The target is a HAD family hydrolase from Saccharopolyspora.

Target sequence: MPDDEFAALVQEEADGSPPRVFALVEEYGQREDCEIFAWGLEFGKRAAVFDLDGTLFARCASADGAHALFSRIRNVRLAWPSAAAPQPRG

Starting nanobody, numbered sequentially along the chain: QVQLQESGGGLVQAGGSLRLSCAVSGSVSSFIMDDWYRQAPGKQRELVASLFVSGRERYADSVKGRFTITRDNAKNTVYLQMNSLKPEDTAVYYCHAIYLGLADSGRLYLYWGQGTQVTVSS

Predicted structure:
Amino acid sequence: MPDDEFAALVQEEADGSPPRVFALVEEYGQREDCEIFAWGLEFGKRAAVFDLDGTLFARCASADGAHALFSRIRNVRLAWPSAAAPQPRG
Amino acid sequence: QVQLQESGGGLVQAGGSLRLSCAVSGSVSSFIMDDWYRQAPGKQRELVASLFVSGRERYADSVKGRFTITRDNAKNTVYLQMNSLKPEDTAVYYCHAIYLGLADSGRLYLYWGQGTQVTVSS
């Protein structure tokens, strides 16, 4: 297989079902200010939550599970970054 | 079982300094985060400072530049250094520790101390 055809297959595999990046964002006051509390990755059956430097905080079943877990200690909201990586050009 | 014991509170004049200590005893798992909260009479408990396992520090705006949170891992003790104290800092200060239960696949364990009184006179 030519290298450019194989590269296209590799990209297609990566684009199939990527994990989703999420954030737990801490709310201060009554909707007065906010700040990133933690980052996360959600896979199909699992999620992982990290401090801002990549240190693991917890493993969860989902992003919703992570939100529920950390809501026990802080006023956090679940958010999904809206920007996606640029799509490859064929 | 984990127990938290605060100390170092007391009466101090405005402009003075205090260092609060929170000694953690018992069998502990992976440390995630320690917080200091305070509660003044008639007010809601508020977060003052956080120290994350990564070393990241966070402070309430009202104490930034005056308070510093640190941890001595060898002693399992968290400190809150409070400088340039104001009468508005008068409150009961509480230590709050969060640990990851490694055997429980990311389960969080939450512990509170009983509090130590800080009184700042003008």

All the structures and binding outcomes here come from prediction, and none has been measured.

## Variant 1: Positions 32, 35 and 54

The binder's first substitutions are Ile32 to Tyr, Asp35 to Trp and Ser54 to Lys. Originally, Ile32 rests on target Phe57, Asp35 forms a salt bridge with target Arg74, and Ser54 hydrogen-bonds to target Asp51.

The resulting binder is predicted to grip less firmly than the starting design, which remains the current lead. It cannot be placed reliably on the target, perhaps because three larger side chains crowd the interface.

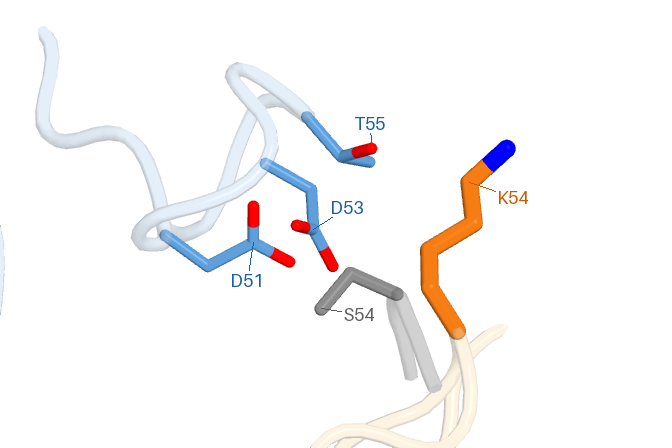
Ser54 to Lys, with the old side chain gray, the new one orange, and target Asp51, Asp53 and Thr55 blue. These views use one predicted model apiece and draw its polar contacts as dashes; some don't hold up in repeat predictions, and the text doesn't count them.

## Variant 2: Positions 33, 98 and 110

Next come Met33 to Leu, Ile98 to Arg and Leu110 to Glu. Met33 touches target Phe37 and Arg74, while the other two meet target Ile73.

Predicted binding after these changes: reduced. The pose is again uncertain, but two charges probably make poor neighbors for hydrophobic Ile73.

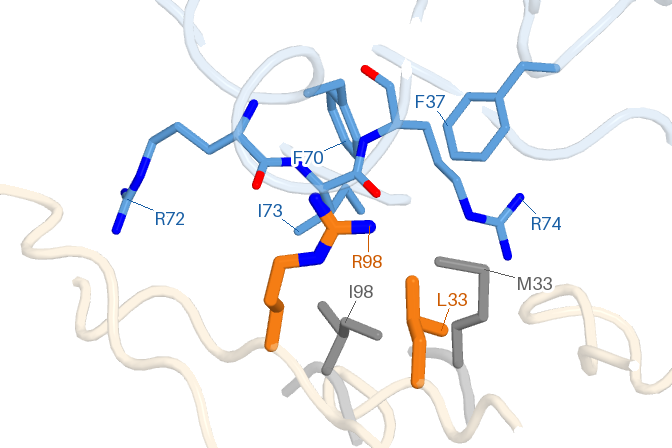
Met33 to Leu and Ile98 to Arg, overlaid on the earlier pose, with target Phe37, Ile73 and Arg74.

## Variant 3: Along CDR3

This variant combines Ile98 to Val, Gly106 to Ser and Leu110 to Gln. Ile98 and Leu110 lie against target Ile73, and Gly106 grazes target Ala58, Arg59 and Leu69.

Predicted binding goes up, making this the current lead. Val98 and Gln110 both still contact Ile73, Ser106 brushes Leu69, and binder Phe52 loses touch with target Asp51. These contacts do not explain the gain.

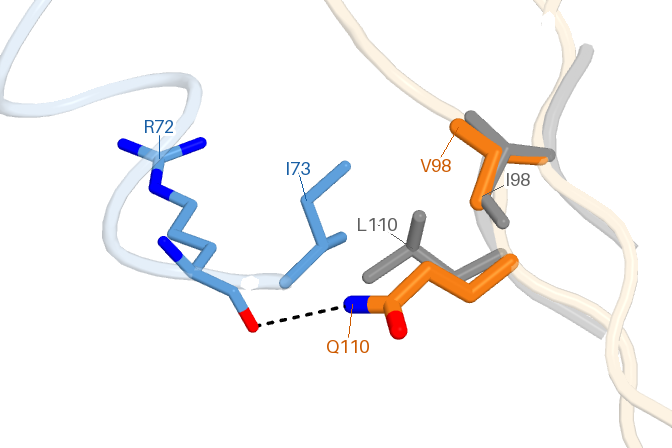
Leu110 to Gln and Ile98 to Val beside target Arg72 and Ile73.

## Variant 4: An isoleucine and two arginines

Ile32 to Leu, beside target Phe57, accompanies Arg56 to Val and Arg58 to Lys. Arg56 forms a salt bridge with target Asp51, touches Leu52 and hydrogen-bonds to the backbone of Ile36 and Phe37. Arg58 pairs with target Glu26 and Glu35 and hydrogen-bonds to Tyr28.

The modelled grip is less firm than the current lead's. Leu32 keeps its contact, but Val56 touches only target Asp53, and Lys58 retains just one salt bridge, to Glu26. Poorer charge pairing with this acidic patch is the likely cost.

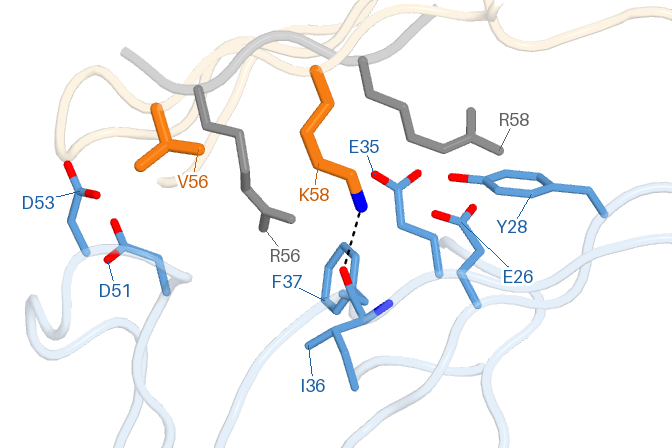
Arg58 to Lys and Arg56 to Val near target Glu26, Glu35, Asp51 and Asp53.

## Variant 5: Positions 52, 100 and 105

The substitutions are Phe52 to Trp, Leu100 to Ile and Ser105 to Asn. Phe52 sits against target Phe37 and Phe57, Leu100 against target Ala58, and Ser105 against target Ala58 and Arg59.

Computed binding: improved, and all three carry forward. Trp52 keeps both aromatic partners and adds target Asp51. Ile100 reaches target Phe57 and Phe70 as well as Ala58, while Asn105 and the backbone of binder Asp104 hydrogen-bond to target Arg46. Fuller hydrophobic packing and the new bonds may both contribute.

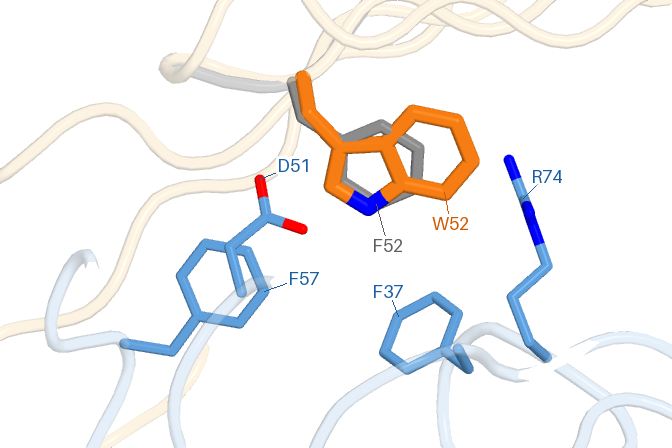
Phe52 to Trp among target Phe37, Asp51, Phe57 and Arg74.

## Variant 6: Three polar side chains

Ser54 to His, Ser106 to Phe and Gln110 to Val each replace a hydrogen-bonding residue. Their respective target partners are Asp51, the Arg59 backbone and the Arg72 backbone.

Predicted binding goes down sharply. His54 and Phe106 lie against the target without those bonds, and Val110 only skims target Ile73. Packing apparently cannot make up for the missing polar contacts.

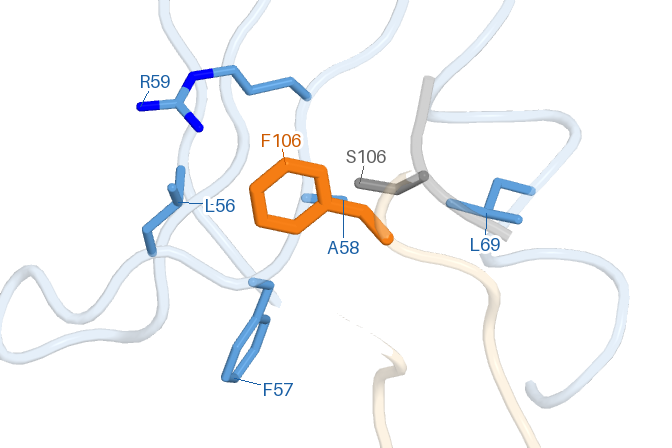
Ser106 to Phe beside target Leu56, Ala58 and Arg59.

## Variant 7: Three charged side chains

Here the changes are Asp35 to Asn, Arg56 to Met and Asp104 to Val. Asp35 and Arg56 pair with target Arg74 and Asp51 respectively, and Asp104's backbone bonds to target Arg46.

This yields a binder expected to hold less firmly. Asn35 hydrogen-bonds to Arg74, Val104 keeps the backbone bond, and Met56 touches only target Leu52. Losing two salt bridges and Arg56's hydrogen bonds is a plausible cause.

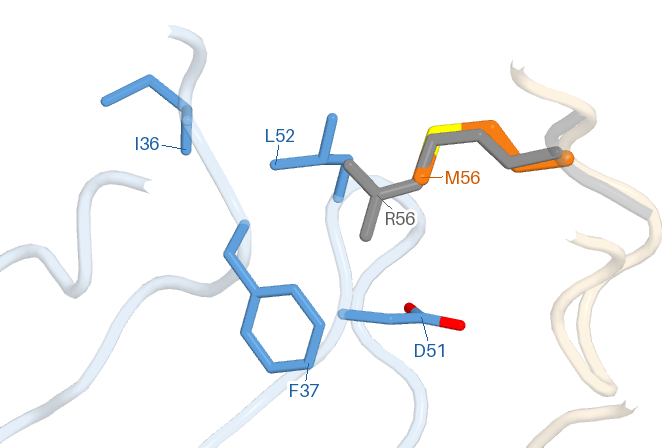
Arg56 to Met near target Ile36, Phe37, Asp51 and Leu52.

## Variant 8: Around the rim

This variant makes Ser29 to Val, Val53 to Pro and Ala103 to Gly. Ser29 has no consistent partner, Val53 grazes target Thr55 and Phe57, and Ala103 grazes target Arg59.

Modelled binding: improved, so this becomes the current lead. Val29 and Pro53 make no lasting contact, and Gly103 still only brushes Arg59. Elsewhere, binder Arg58 gains a salt bridge with target Glu26. A change in loop shape could be responsible, since the new residues' own contacts offer no explanation.

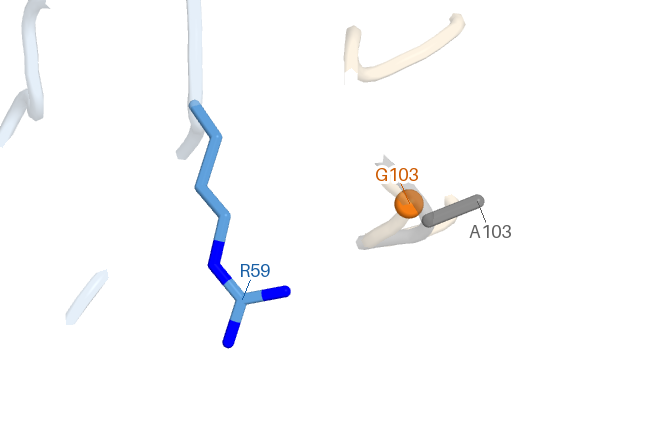
Ala103 to Gly beside target Arg59.

## Variant 9: The arginines and position 104

Arg56 to Ile and Arg58 to Lys alter the partners of target Asp51, Glu26 and Glu35, while Asp104 to Leu changes a residue bonded to target Arg46.

Predicted binding falls. Leu104 preserves its backbone bond, but Ile56 touches only target Leu52, and Lys58 bonds only to the backbone of target Ile36. The missing salt bridges probably matter.

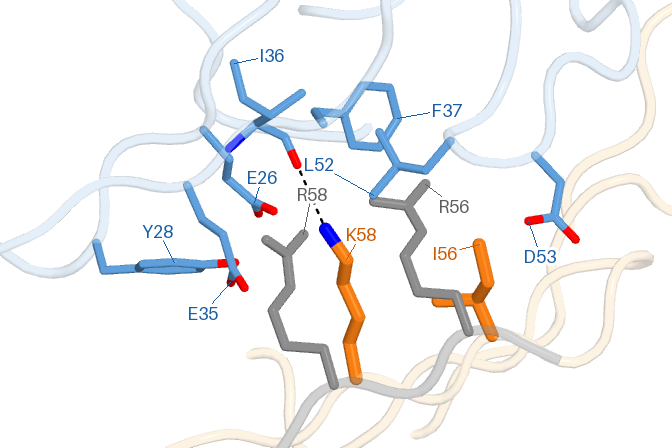
Arg58 to Lys and Arg56 to Ile near target Glu26, Glu35, Ile36 and Leu52.

## Variant 10: The arginines and position 28

Val28 to Pro, at a binder position with no regular target contact, joins Arg56 to Ile and Arg58 to Lys at the acidic patch.

The predicted grip is far weaker than the current lead's. Lys58 pairs with target Glu35, but the bridges to target Glu26 and Asp51 disappear, likely driving the loss. Pro28 finds no partner.

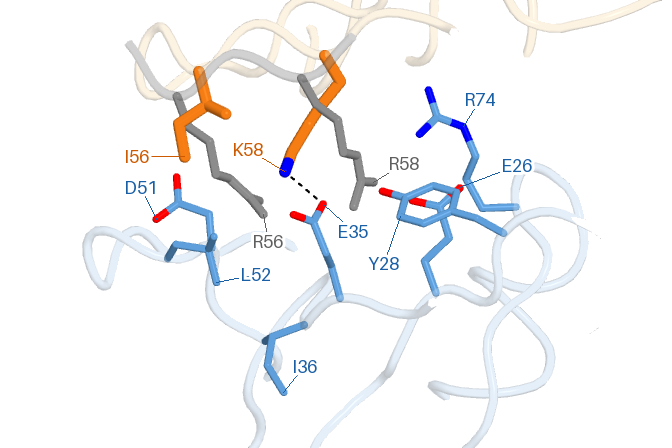
Arg58 to Lys and Arg56 to Ile with target Glu26, Glu35, Asp51 and Leu52.

## Variant 11: Positions 54, 98 and 103

The substitutions are Ser54 to Tyr, Val98 to Met and Gly103 to Glu. Ser54 hydrogen-bonds to target Asp51, Val98 contacts target Ile73, and Gly103 skims target Arg59.

Expected binding: greatly reduced. Met98 and Glu103 keep similar contacts, but Tyr54 meets Asp51 without a hydrogen bond. Binder Arg56 also loses its bonds to target Asp51 and Phe37, suggesting that the bulky ring may disturb its neighbor.

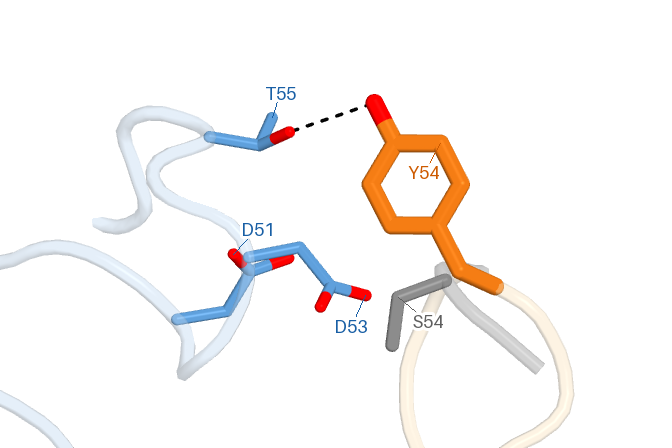
Ser54 to Tyr beside target Asp51, Asp53 and Thr55.

## Variant 12: The arginines and position 99

Arg56 to Ile and Arg58 to Lys now come with Tyr99 to Lys. The arginines engage the target's acidic patch, whereas Tyr99 has no stable partner.

Computed binding drops steeply. Ile56 keeps only target Leu52, Lys58 scarcely reaches target Glu35 and Ile36, and Lys99 adds no contact. Nothing appears to replace the lost salt bridges.

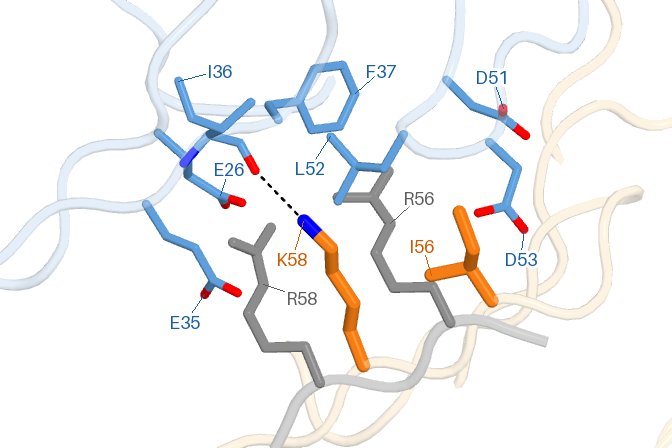
Arg58 to Lys and Arg56 to Ile near target Glu35, Ile36, Asp51 and Leu52.

## Variant 13: Three in a row

Arg56 to Ile, Glu57 to Ile and Arg58 to Lys rewrite the CDR2 stretch at the acidic patch, where only the arginines consistently touch the target.

This binder is predicted to hold much less firmly. Lys58 bonds to target Glu35 and the Ile36 backbone, Ile56 rests on target Leu52, and Ile57 has no partner. The thinner polar network is again the likely problem.

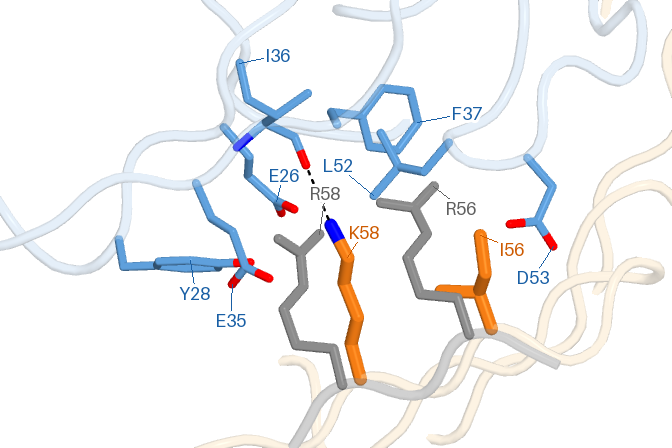
Arg58 to Lys and Arg56 to Ile beside target Glu26, Tyr28, Glu35 and Ile36.

## Variant 14: Across two loops

Arg56 to Ile is combined with Ile100 to Tyr and Ser106 to Val. On the target, Arg56 pairs with Asp51, Ile100 nestles against Phe57, Ala58 and Phe70, and Ser106 bonds to the Arg59 backbone.

Predicted binding: much reduced. No reliable pose emerges, though lost polar bonds and crowding at position 100 are possible causes.

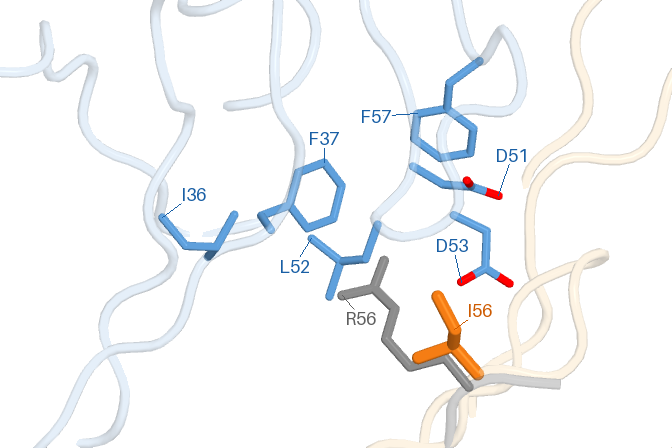
Arg56 to Ile with target Ile36, Phe37, Asp51 and Leu52.

## Variant 15: The arginines and position 32

Ile32 to Leu changes a contact with target Phe57, alongside Arg56 to Ile and Arg58 to Lys at the acidic patch.

Modelled binding goes far down. Leu32 still meets Phe57 and Lys58 pairs with target Glu35, but neither Ile56 nor binder Ser54 bonds to target Asp51. Leaving that carboxylate without either partner is probably costly.

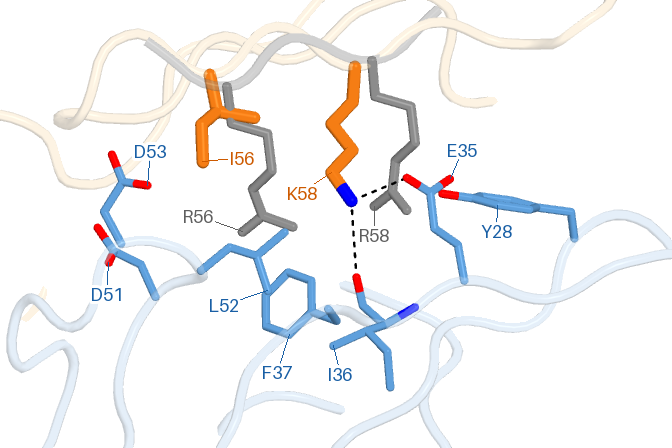
Arg58 to Lys and Arg56 to Ile among target Tyr28, Glu35, Asp51 and Leu52.

## Variant 16: The arginines and position 52

Trp52 to Tyr swaps the ring lying against target Phe37 and Phe57, while Arg56 to Ile and Arg58 to Lys replace the acidic patch's partners.

The expected grip is less firm than the current lead's. Tyr52 hydrogen-bonds to target Glu26, Ile56 has no lasting contact, and Lys58 only brushes target Tyr28 and Glu35. One new bond seems too little to offset the lost aromatic packing and salt bridges.

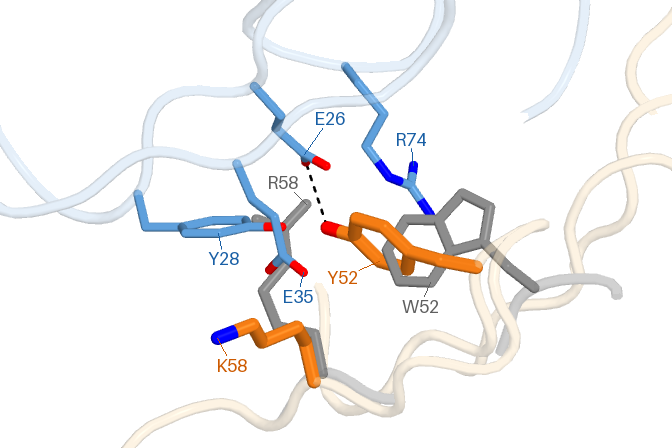
Arg58 to Lys and Trp52 to Tyr, with the old binder overlaid on the new pose, near target Glu26, Tyr28, Glu35 and Arg74.

## What this target wants

The best design is variant 8, which also carries the substitutions of variants 3 and 5. It is predicted to bind far better than the starting nanobody.

Final sequence: QVQLQESGGGLVQAGGSLRLSCAVSGSVVSFIMDDWYRQAPGKQRELVASLWPSGRERYADSVKGRFTITRDNAKNTVYLQMNSLKPEDTAVYYCHAVYIGLGDNSRLYQYWGQGTQVTVSS

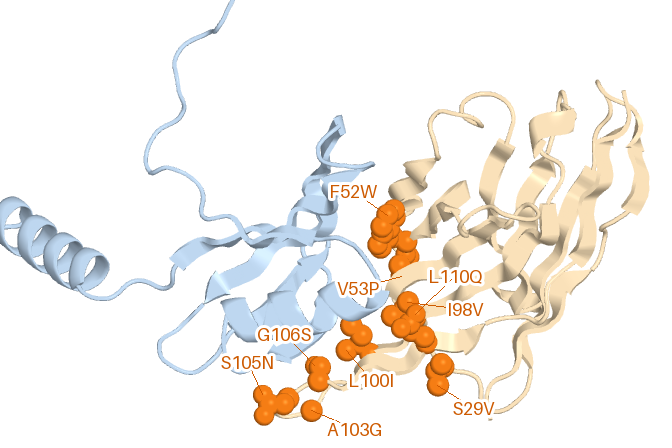
The final complex, with the target pale blue, the binder pale orange, and side chains that differ from the start as orange spheres.

The predictions favor arginines at binder positions 56 and 58, facing target Asp51, Glu26 and Glu35, with a small hydrogen-bonding serine at 54. Every variant that replaces Arg56 fares worse, although none changes it alone. Further polar contacts link binder Asp35 to target Arg74, Asn105 to target Arg46, and Ser106 and Gln110 to the target's backbone.

For the target's hydrophobic surface of Phe37, Phe57, Phe70 and Ile73, the predictions favor a large aromatic at binder position 52 and aliphatic side chains at 32, 98 and 100. They argue against bulky rings at 54, charges at 98 and 110, and trading salt bridges or hydrogen bonds for hydrophobic contact alone.